# A nanobody against a blue-light-activated histidine kinase

This site on a blue-light-activated histidine kinase posed a problem of mixed chemistry. Valine, proline and phenylalanine side chains lay among polar groups on strands and loops, so a binder had to cover nonpolar surface while compensating for any hydrogen bonds to water that it displaced. Every structure and binding effect described here was a computational prediction, not a measurement.

Target sequence, possibly one domain of the protein: MINFQDYDNGVAKFNEALKINSNPVFSWDFYSDAFMQLKSRNVDTKKIKELALASKWVNVHWDIKNALSEEVIVVTDASLTIVFASQNIAKMNGYKSEEVVGKSPRMFQGAATCQETSNEIKKAIKNGVPFEKKVVNYKKNGDVYYCLIKGFPVFNKKGNLSHFIAFEQAA

Starting nanobody: EVQLVESGGGLVQPGGSLTLSCAASGFTFSSNPMAWYRQAPGKKRELVAFINTKGSTFYMDSVKGRFTISRDNAKNSVYLQMNSLRAEDTAVYYCAAYLTELGLPSWGQGTLVTVSS

Co-folded model of the target and the binder:
Amino acid sequence: MINFQDYDNGVAKFNEALKINSNPVFSWDFYSDAFMQLKSRNVDTKKIKELALASKWVNVHWDIKNALSEEVIVVTDASLTIVFASQNIAKMNGYKSEEVVGKSPRMFQGAATCQETSNEIKKAIKNGVPFEKKVVNYKKNGDVYYCLIKGFPVFNKKGNLSHFIAFEQAA
Amino acid sequence: EVQLVESGGGLVQPGGSLTLSCAASGFTFSSNPMAWYRQAPGKKRELVAFINTKGSTFYMDSVKGRFTISRDNAKNSVYLQMNSLRAEDTAVYYCAAYLTELGLPSWGQGTLVTVSS
Repeated sequence: MINFQDYDNGVAKFNEALKINSNPVFSWDFYSDAFMQLKSRNVDTKKIKELALASKWVNVHWDIKNALSEEVIVVTDASLTIVFASQNIAKMNGYKSEEVVGKSPRMFQGAATCQETSNEIKKAIKNGVPFEKKVVNYKKNGDVYYCLIKGFPVFNKKGNLSHFIAFEQAA
Repeated sequence: EVQLVESGGGLVQPGGSLTLSCAASGFTFSSNPMAWYRQAPGKKRELVAFINTKGSTFYMDSVKGRFTISRDNAKNSVYLQMNSLRAEDTAVYYCAAYLTELGLPSWGQGTLVTVSS
């Protein structure tokens, strides 16, 4: 996730401004991670707002920026194709956002995933109703984890189901 | 103008029941999915129950089997029947119209439900 060159350059400029003689590795890593997380949250918030405007969403009452501090956001179209994933997904499951856009959320499932839970989510999406489920998912490296997924239908101004927005958190 | 007026809240003992009502105006009610949200002091507002225009429903896990959402399109009203109430159900309950324009309020002032001995 972190480019060491960008990381070093950012910390070097900060240390120069503060005239710090030494820089503990822990403080360096913490400060650089916090800056990158804030930048990615702002970029992701802007992208979701652009998607909402382009798709003429109604009922956009979620505090996207605040949600990204604790949750991953995944948006699918009505056909269950991922059209957006927040950058913090990589920390949750090892996939970069660009690796998941254009694919199905089934890409995160595997043999340990409860099929009944998966079917209940599919039914909720088909019916255009929210869902909240704890799902066994697989990271890119194959590790299993529980994912709490809160999904909500998003409609356009014509009243048609436009997208599903999901707020996800490793449990 | 979209207006949502919640009623039916009050003080009830654990194990008791309440029926919340929400009268809606200012939009085509029969074409609008409806929801109940709640907010306890110091907590974020959370979705409790949802009903789409065809009657399909959702309930948060902690209220499944205890709460029932329903709608009456002739009266432009949505209801929340709350049974087997628990102390953790104490909150302000908000009725929500799901299809409102961006930037417009989609819920009313709320109705307080207090579950206490």

Residues are numbered sequentially along each chain, without an antibody numbering scheme. At the start, the binder's second recognition loop (CDR2) lay against the target's Asn127 to Glu132 segment, while its third (CDR3) met the target's Val58, Asn59, Pro153 and Phe155. Each round changed the running best binder, initially this design.

## 1. Positions 101 and 106

The variant with tryptophan in place of Glu101 and leucine in place of Ser106 was assessed, and the predicted effect was severely detrimental. Neither original residue had held a steady contact with the target, yet the variant could not be placed with confidence. The contacts did not explain the loss, and the starting design was kept.

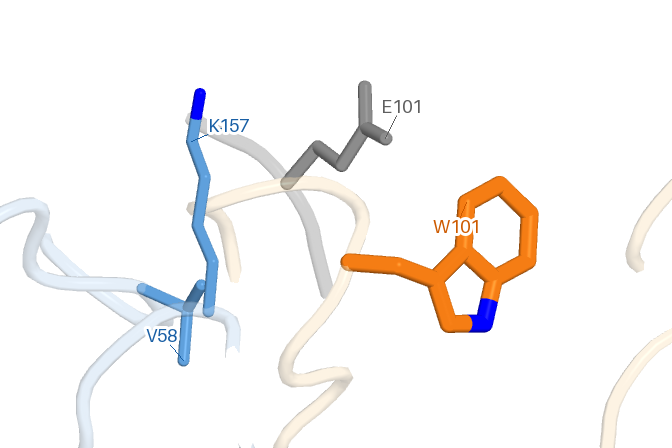
Tryptophan (orange) in place of Glu101 (gray), laid onto the earlier pose, with target Val58 and Lys157 (blue). Each close-up shows one of several predicted models, with close polar atoms joined by dashes; the discussion ignores those that don't recur across predictions.

## 2. Positions 33 and 52

Put simply, alanine in place of Pro33 and serine in place of Asn52 were predicted to make the binder stick far less tightly. Pro33 had rested on the target's Phe155, while Asn52 had touched target Val129 and hydrogen-bonded to the backbone of target Asn127. No reliable arrangement emerged for the variant. The smaller side chains may have fallen short of these partners, though their effects could not be separated.

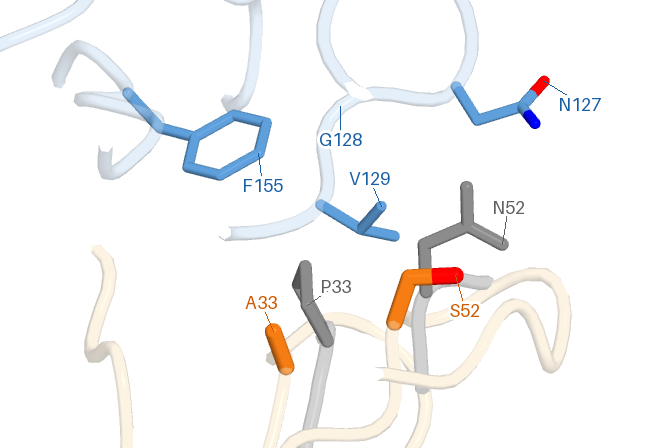
Serine in place of Asn52 and alanine in place of Pro33, with target Asn127, Gly128, Val129 and Phe155.

## 3. Positions 56 and 99

As for valine in place of Ser56 and isoleucine in place of Leu99, modelled binding was much like that of the running best. Val56 kept the contact with target Asn127 and added target Val129. Leu99 had lain against the target's Val58 and Phe155, whereas isoleucine, which branches nearer the backbone, only grazed Val58. A gain and a loss may have cancelled, and neither change was carried forward.

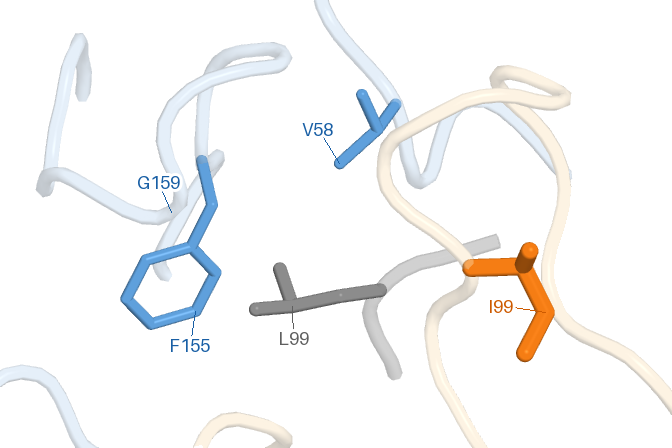
Isoleucine in place of Leu99, with target Val58, Phe155 and Gly159.

## 4. Positions 50 and 101

The form with leucine in place of Phe50 and glutamine in place of Glu101 was predicted to grip far less tightly. Phe50 had covered the target's Val129 and Pro130, while Glu101 had no regular partner. The variant's position was uncertain. Leucine preserves hydrophobicity but lacks the flat aromatic face that suits a proline ring, which may have mattered here.

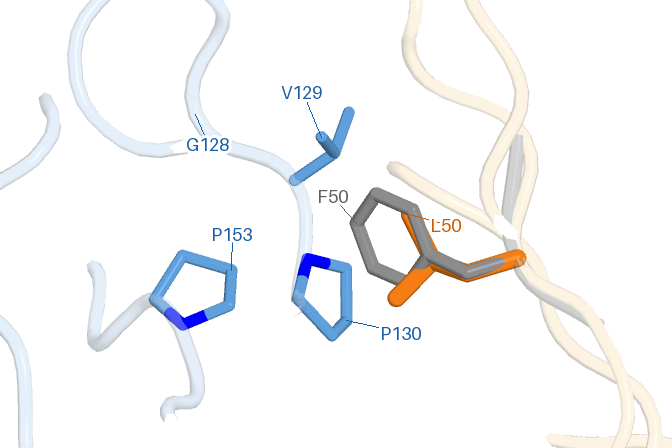
Leucine in place of Phe50, laid onto the earlier pose, with target Gly128, Val129, Pro130 and Pro153.

## 5. Positions 100 and 104

For phenylalanine in place of Thr100 and glutamate in place of Leu104, the computed verdict was beneficial. Thr100 had only brushed the target's Val58, Leu104 had made no lasting contact, and neither replacement engaged the target steadily. Elsewhere in CDR3, however, Leu102 now settled against target His61, suggesting an indirect effect on the shape of the loop. Both changes were carried into the new running best.

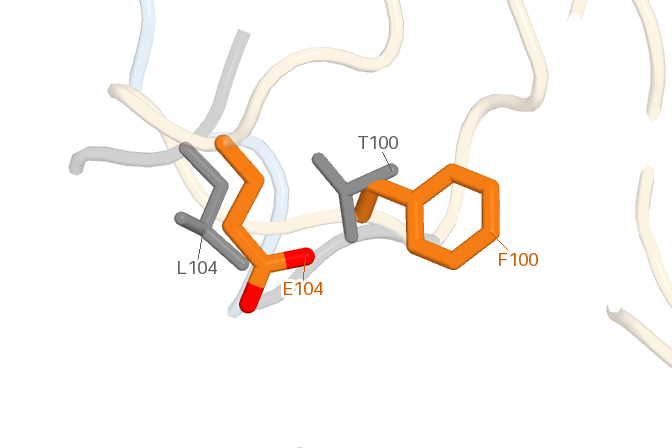
Phenylalanine in place of Thr100 and glutamate in place of Leu104, with no target residue near enough to be drawn.

## 6. Positions 57 and 58

In short, tryptophan in place of Thr57 and lysine in place of Phe58 greatly weakened predicted binding. Thr57 had scarcely reached target Val129, but the binder's Phe58 had spanned the target's Pro130, Phe131 and Glu132. Although lysine could in principle pair with that glutamate, no dependable complex resulted. Either the lost ring or the bulky tryptophan could have been responsible.

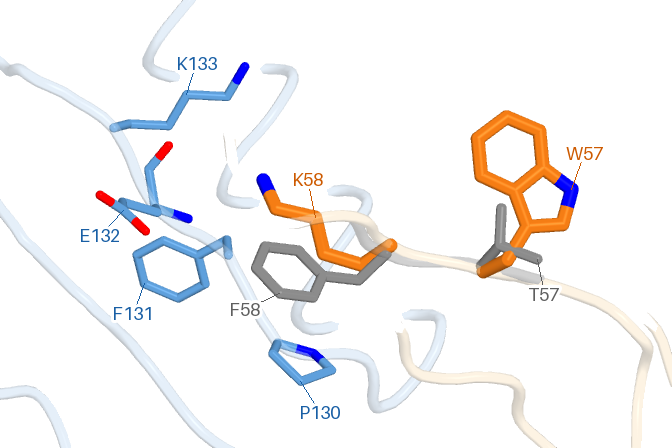
Lysine in place of Phe58 and tryptophan in place of Thr57, laid onto the earlier pose, with target Pro130, Phe131, Glu132 and Lys133.

## 7. Positions 58 and 98

With aspartate in place of Phe58 and threonine in place of Tyr98, the binder was expected to bind far more loosely. Tyr98 had nestled against the target's Asn59, Pro153 and Phe155, hydrogen-bonding to Asn59 and the Pro153 backbone. The variant, whose contacts could not be assigned, lacked an aromatic ring in each of two loops. Aspartate may also have been repelled by target Glu132.

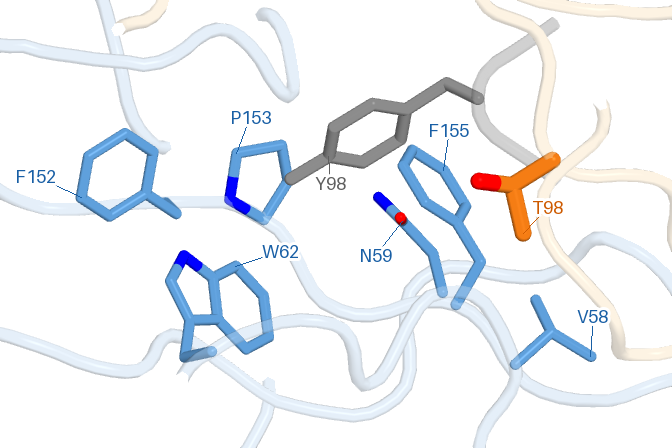
Threonine in place of Tyr98, laid onto the earlier pose, with target residues including Asn59, Pro153 and Phe155.

## 8. Positions 58 and 98

The form with valine in place of Phe58 and methionine in place of Tyr98 had a much weaker predicted grip. Both replacements were nonpolar, yet no trustworthy binding geometry was found. Hydrophobic character alone apparently could not reproduce what the two rings had supplied against the target's Pro130 and Pro153.

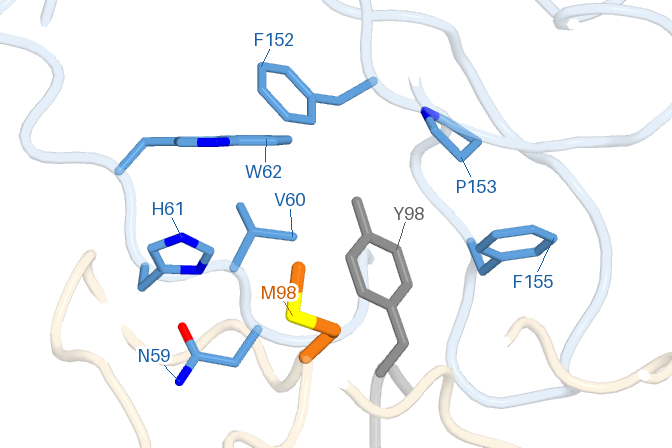
Methionine in place of Tyr98, with target residues including Asn59, His61, Pro153 and Phe155.

## 9. Positions 56 and 58

Glutamine in place of Ser56 and valine in place of Phe58 were evaluated together and predicted to be strongly detrimental. Ser56 had touched target Asn127, but the new contacts remained unresolved. Tyr98 was intact this time, so suspicion fell on the short valine, which probably could not span the target's Pro130 to Glu132. A cost from glutamine was not excluded.

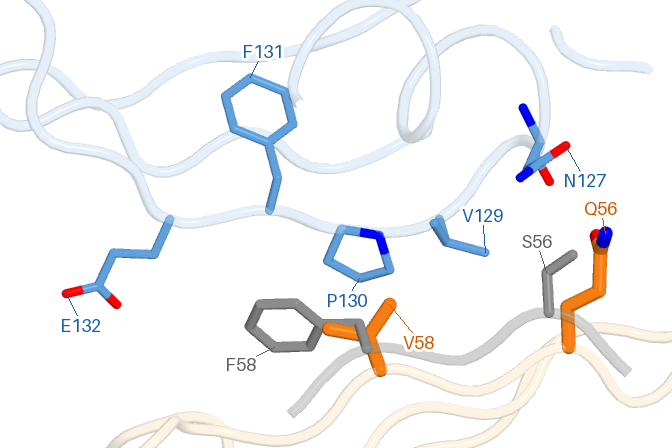
Valine in place of Phe58 and glutamine in place of Ser56, with target Asn127, Val129, Pro130, Phe131 and Glu132.

## 10. Positions 56 and 58

Put plainly, asparagine in place of Ser56 and lysine in place of Phe58 made the modelled binder stick far less tightly. It found no convincing seat on the target. Lysine had now fared badly alongside two different changes, suggesting that a flexible, charged chain was a poor substitute for a ring beside target Pro130 and Phe131.

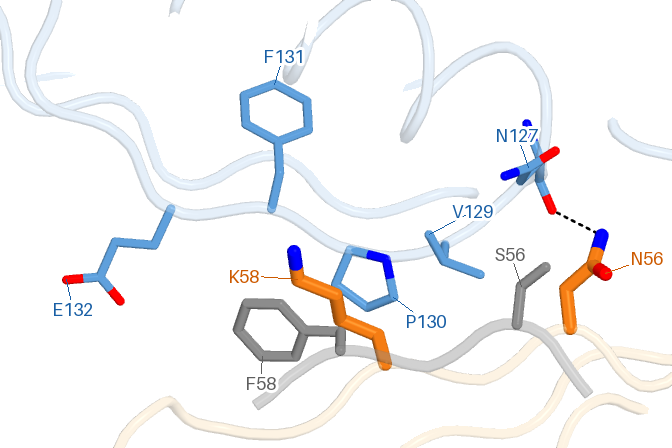
Lysine in place of Phe58 and asparagine in place of Ser56, with target Asn127, Val129, Pro130, Phe131 and Glu132.

## 11. Positions 50 and 102

As for leucine in place of Phe50 and phenylalanine in place of Leu102, predicted binding was far looser. The original residues had met the target's Val129 and Pro130 on one side and its His61 on the other, and the variant's placement was unreliable. The result echoed round 4 and pointed toward a need for the Phe50 ring, without isolating it.

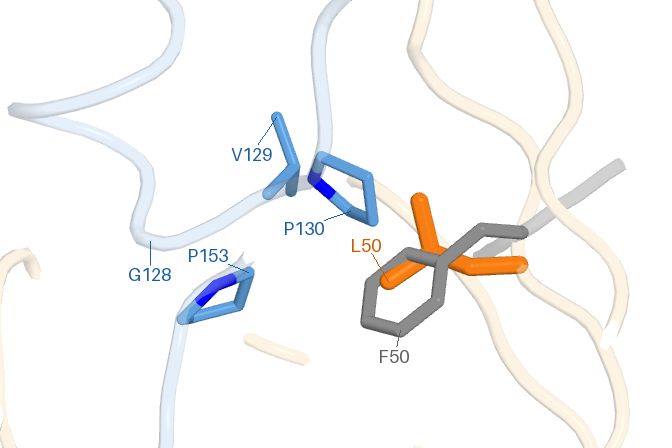
Leucine in place of Phe50, with target Gly128, Val129, Pro130 and Pro153.

## 12. Positions 58 and 101

The form with tyrosine in place of Phe58 and aspartate in place of Glu101 was computed to grip far less tightly. In the running best, Glu101 had only skimmed the target's Val58. Both changes were conservative, yet they left the complex ill defined. The added hydroxyl may have fitted poorly along target Pro130 to Glu132, but the contacts gave no clear explanation.

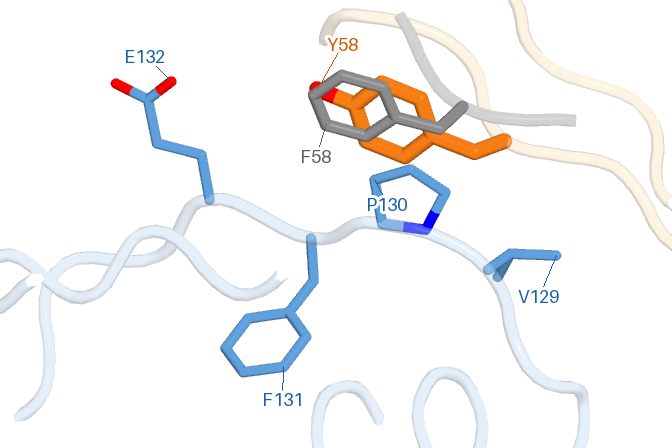
Tyrosine in place of Phe58, with target Val129, Pro130, Phe131 and Glu132.

## 13. Positions 58 and 98

For leucine in place of Phe58 and valine in place of Tyr98, the predicted verdict was heavily detrimental. No credible arrangement replaced the rings' contacts around the target's Pro130 and Pro153. As in round 8, aliphatic side chains seemed inadequate for the pair, and valine had no hydroxyl with which to hydrogen-bond.

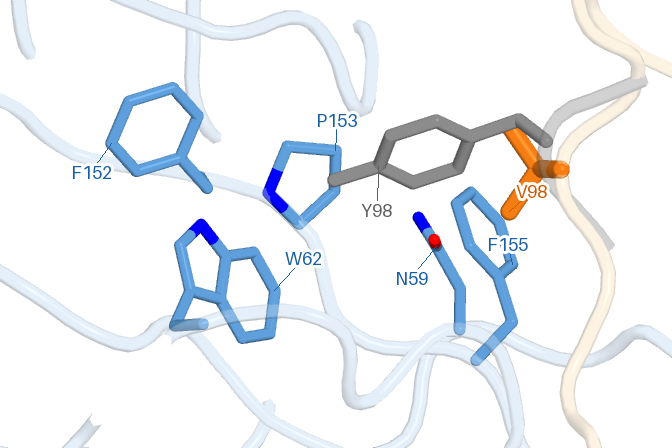
Valine in place of Tyr98, laid onto the earlier pose, with target residues including Asn59, Pro153 and Phe155.

## 14. Positions 33 and 101

In brief, alanine in place of Pro33 and aspartate in place of Glu101 were expected to make the binder adhere far less tightly. The original residues had made only glancing contact with target Phe155 and Val58, respectively, too little to explain why the variant could not be positioned reliably. An effect on loop conformation was possible, since proline restrains the backbone.

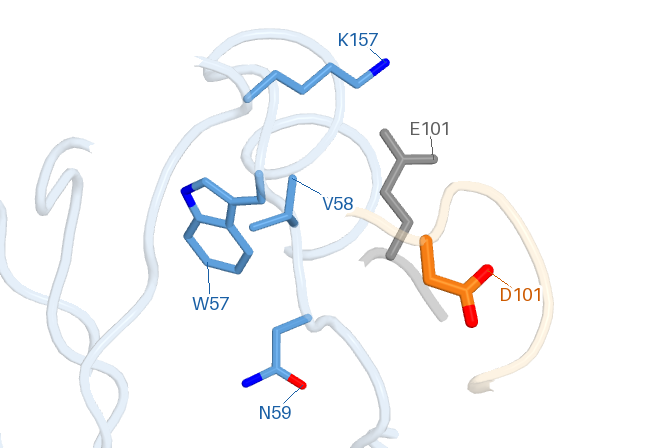
Aspartate in place of Glu101, laid onto the earlier pose, with target Trp57, Val58, Asn59 and Lys157.

## 15. Positions 56 and 98

With histidine in place of both Ser56 and Tyr98, the binder was predicted to bind far more loosely. His56 still touched target Asn127 and added a hydrogen bond to its backbone. His98 made backbone hydrogen bonds with target Asn59 and lay against that residue and target His61, but lacked tyrosine's contacts with target Pro153 and Phe155.

The binder shifted, bringing its Pro105 onto target His61, while its Leu47, Leu99 and Leu102 lost their respective contacts with target Phe152, Phe155 and His61. The new hydrogen bonds apparently did not repay the lost nonpolar packing, and the round 5 design remained the running best.

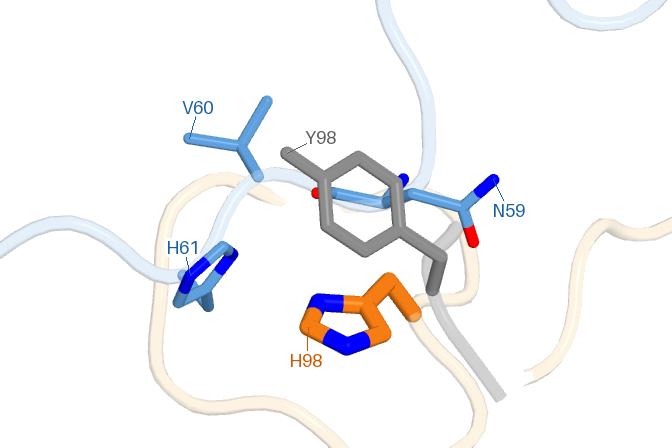
Histidine in place of Tyr98, with the old binder laid onto the new pose and target Asn59, Val60 and His61 drawn.

## 16. Positions 56 and 105

The form with aspartate in place of Ser56 and tyrosine in place of Pro105 was predicted to grip more tightly. Asp56 touched target Asn127, as serine had. Pro105 had lacked a steady partner, whereas Tyr105 leaned on target Val60 and formed a backbone-to-backbone hydrogen bond with target Asn59. Replacing proline frees a backbone NH, which may have allowed that bond, although neither change was tested alone.

The binder shifted here too. Its Tyr98 gave up a hydrogen bond to target Asn59 and packing against target Asn59 and Pro153, but gained target Val58, while its Phe100 came to rest on target Val58 and Phe155. Both changes were kept.

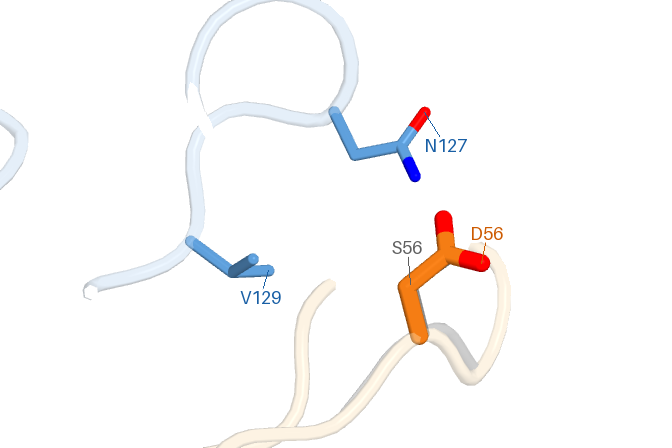
Aspartate in place of Ser56, with target Asn127 and Val129.

## The resulting design

The best design overall came from round 16: EVQLVESGGGLVQPGGSLTLSCAASGFTFSSNPMAWYRQAPGKKRELVAFINTKGDTFYMDSVKGRFTISRDNAKNSVYLQMNSLRAEDTAVYYCAAYLFELGEYSWGQGTLVTVSS

It differed from the start by Asp56, Phe100, Glu104 and Tyr105, and was predicted to bind far better, with a confidently modelled interface.

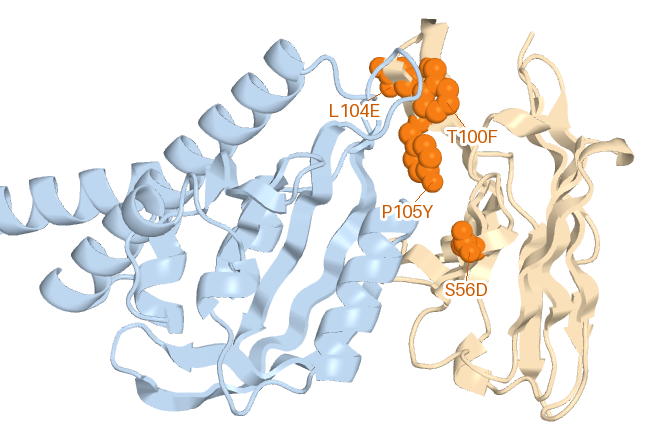
The whole final complex, with the target pale blue, the binder pale orange and side chains that differ from the start as orange spheres.

## What this target wanted from a binder

The predictions favored aromatic cover over two nonpolar patches. Around the target's Pro130, this came from the binder's Phe50 and Phe58, supported by its aliphatic Leu47 and by the amide of its Asn52, bonded to the target's Asn127 backbone. Over the target's Val58 and Phe155 it came from the binder's Tyr98 and Phe100, with Pro33 alongside.

They also favored polar contacts that accompanied this packing. In the final design, the binder's Gly103 and Tyr105 paired with the backbone of target Asn59, and its Glu104 hydrogen-bonded to target His61. Binder position 56 appeared more permissive, accommodating serine, valine or aspartate. The binder's Asp61 and Lys64 lay near like charges on target Glu132 and Lys133, but no round tested them.

The predictions argued against replacing the binder's Phe50, Phe58 or Tyr98, even with similar residues, and against trading nonpolar contact for extra hydrogen bonds. Every variant that altered its Pro33, Asn52 or Glu101 also fared badly. Because all changes came in pairs, these preferences remained inferences, with the most repeated support for keeping phenylalanine at binder position 58.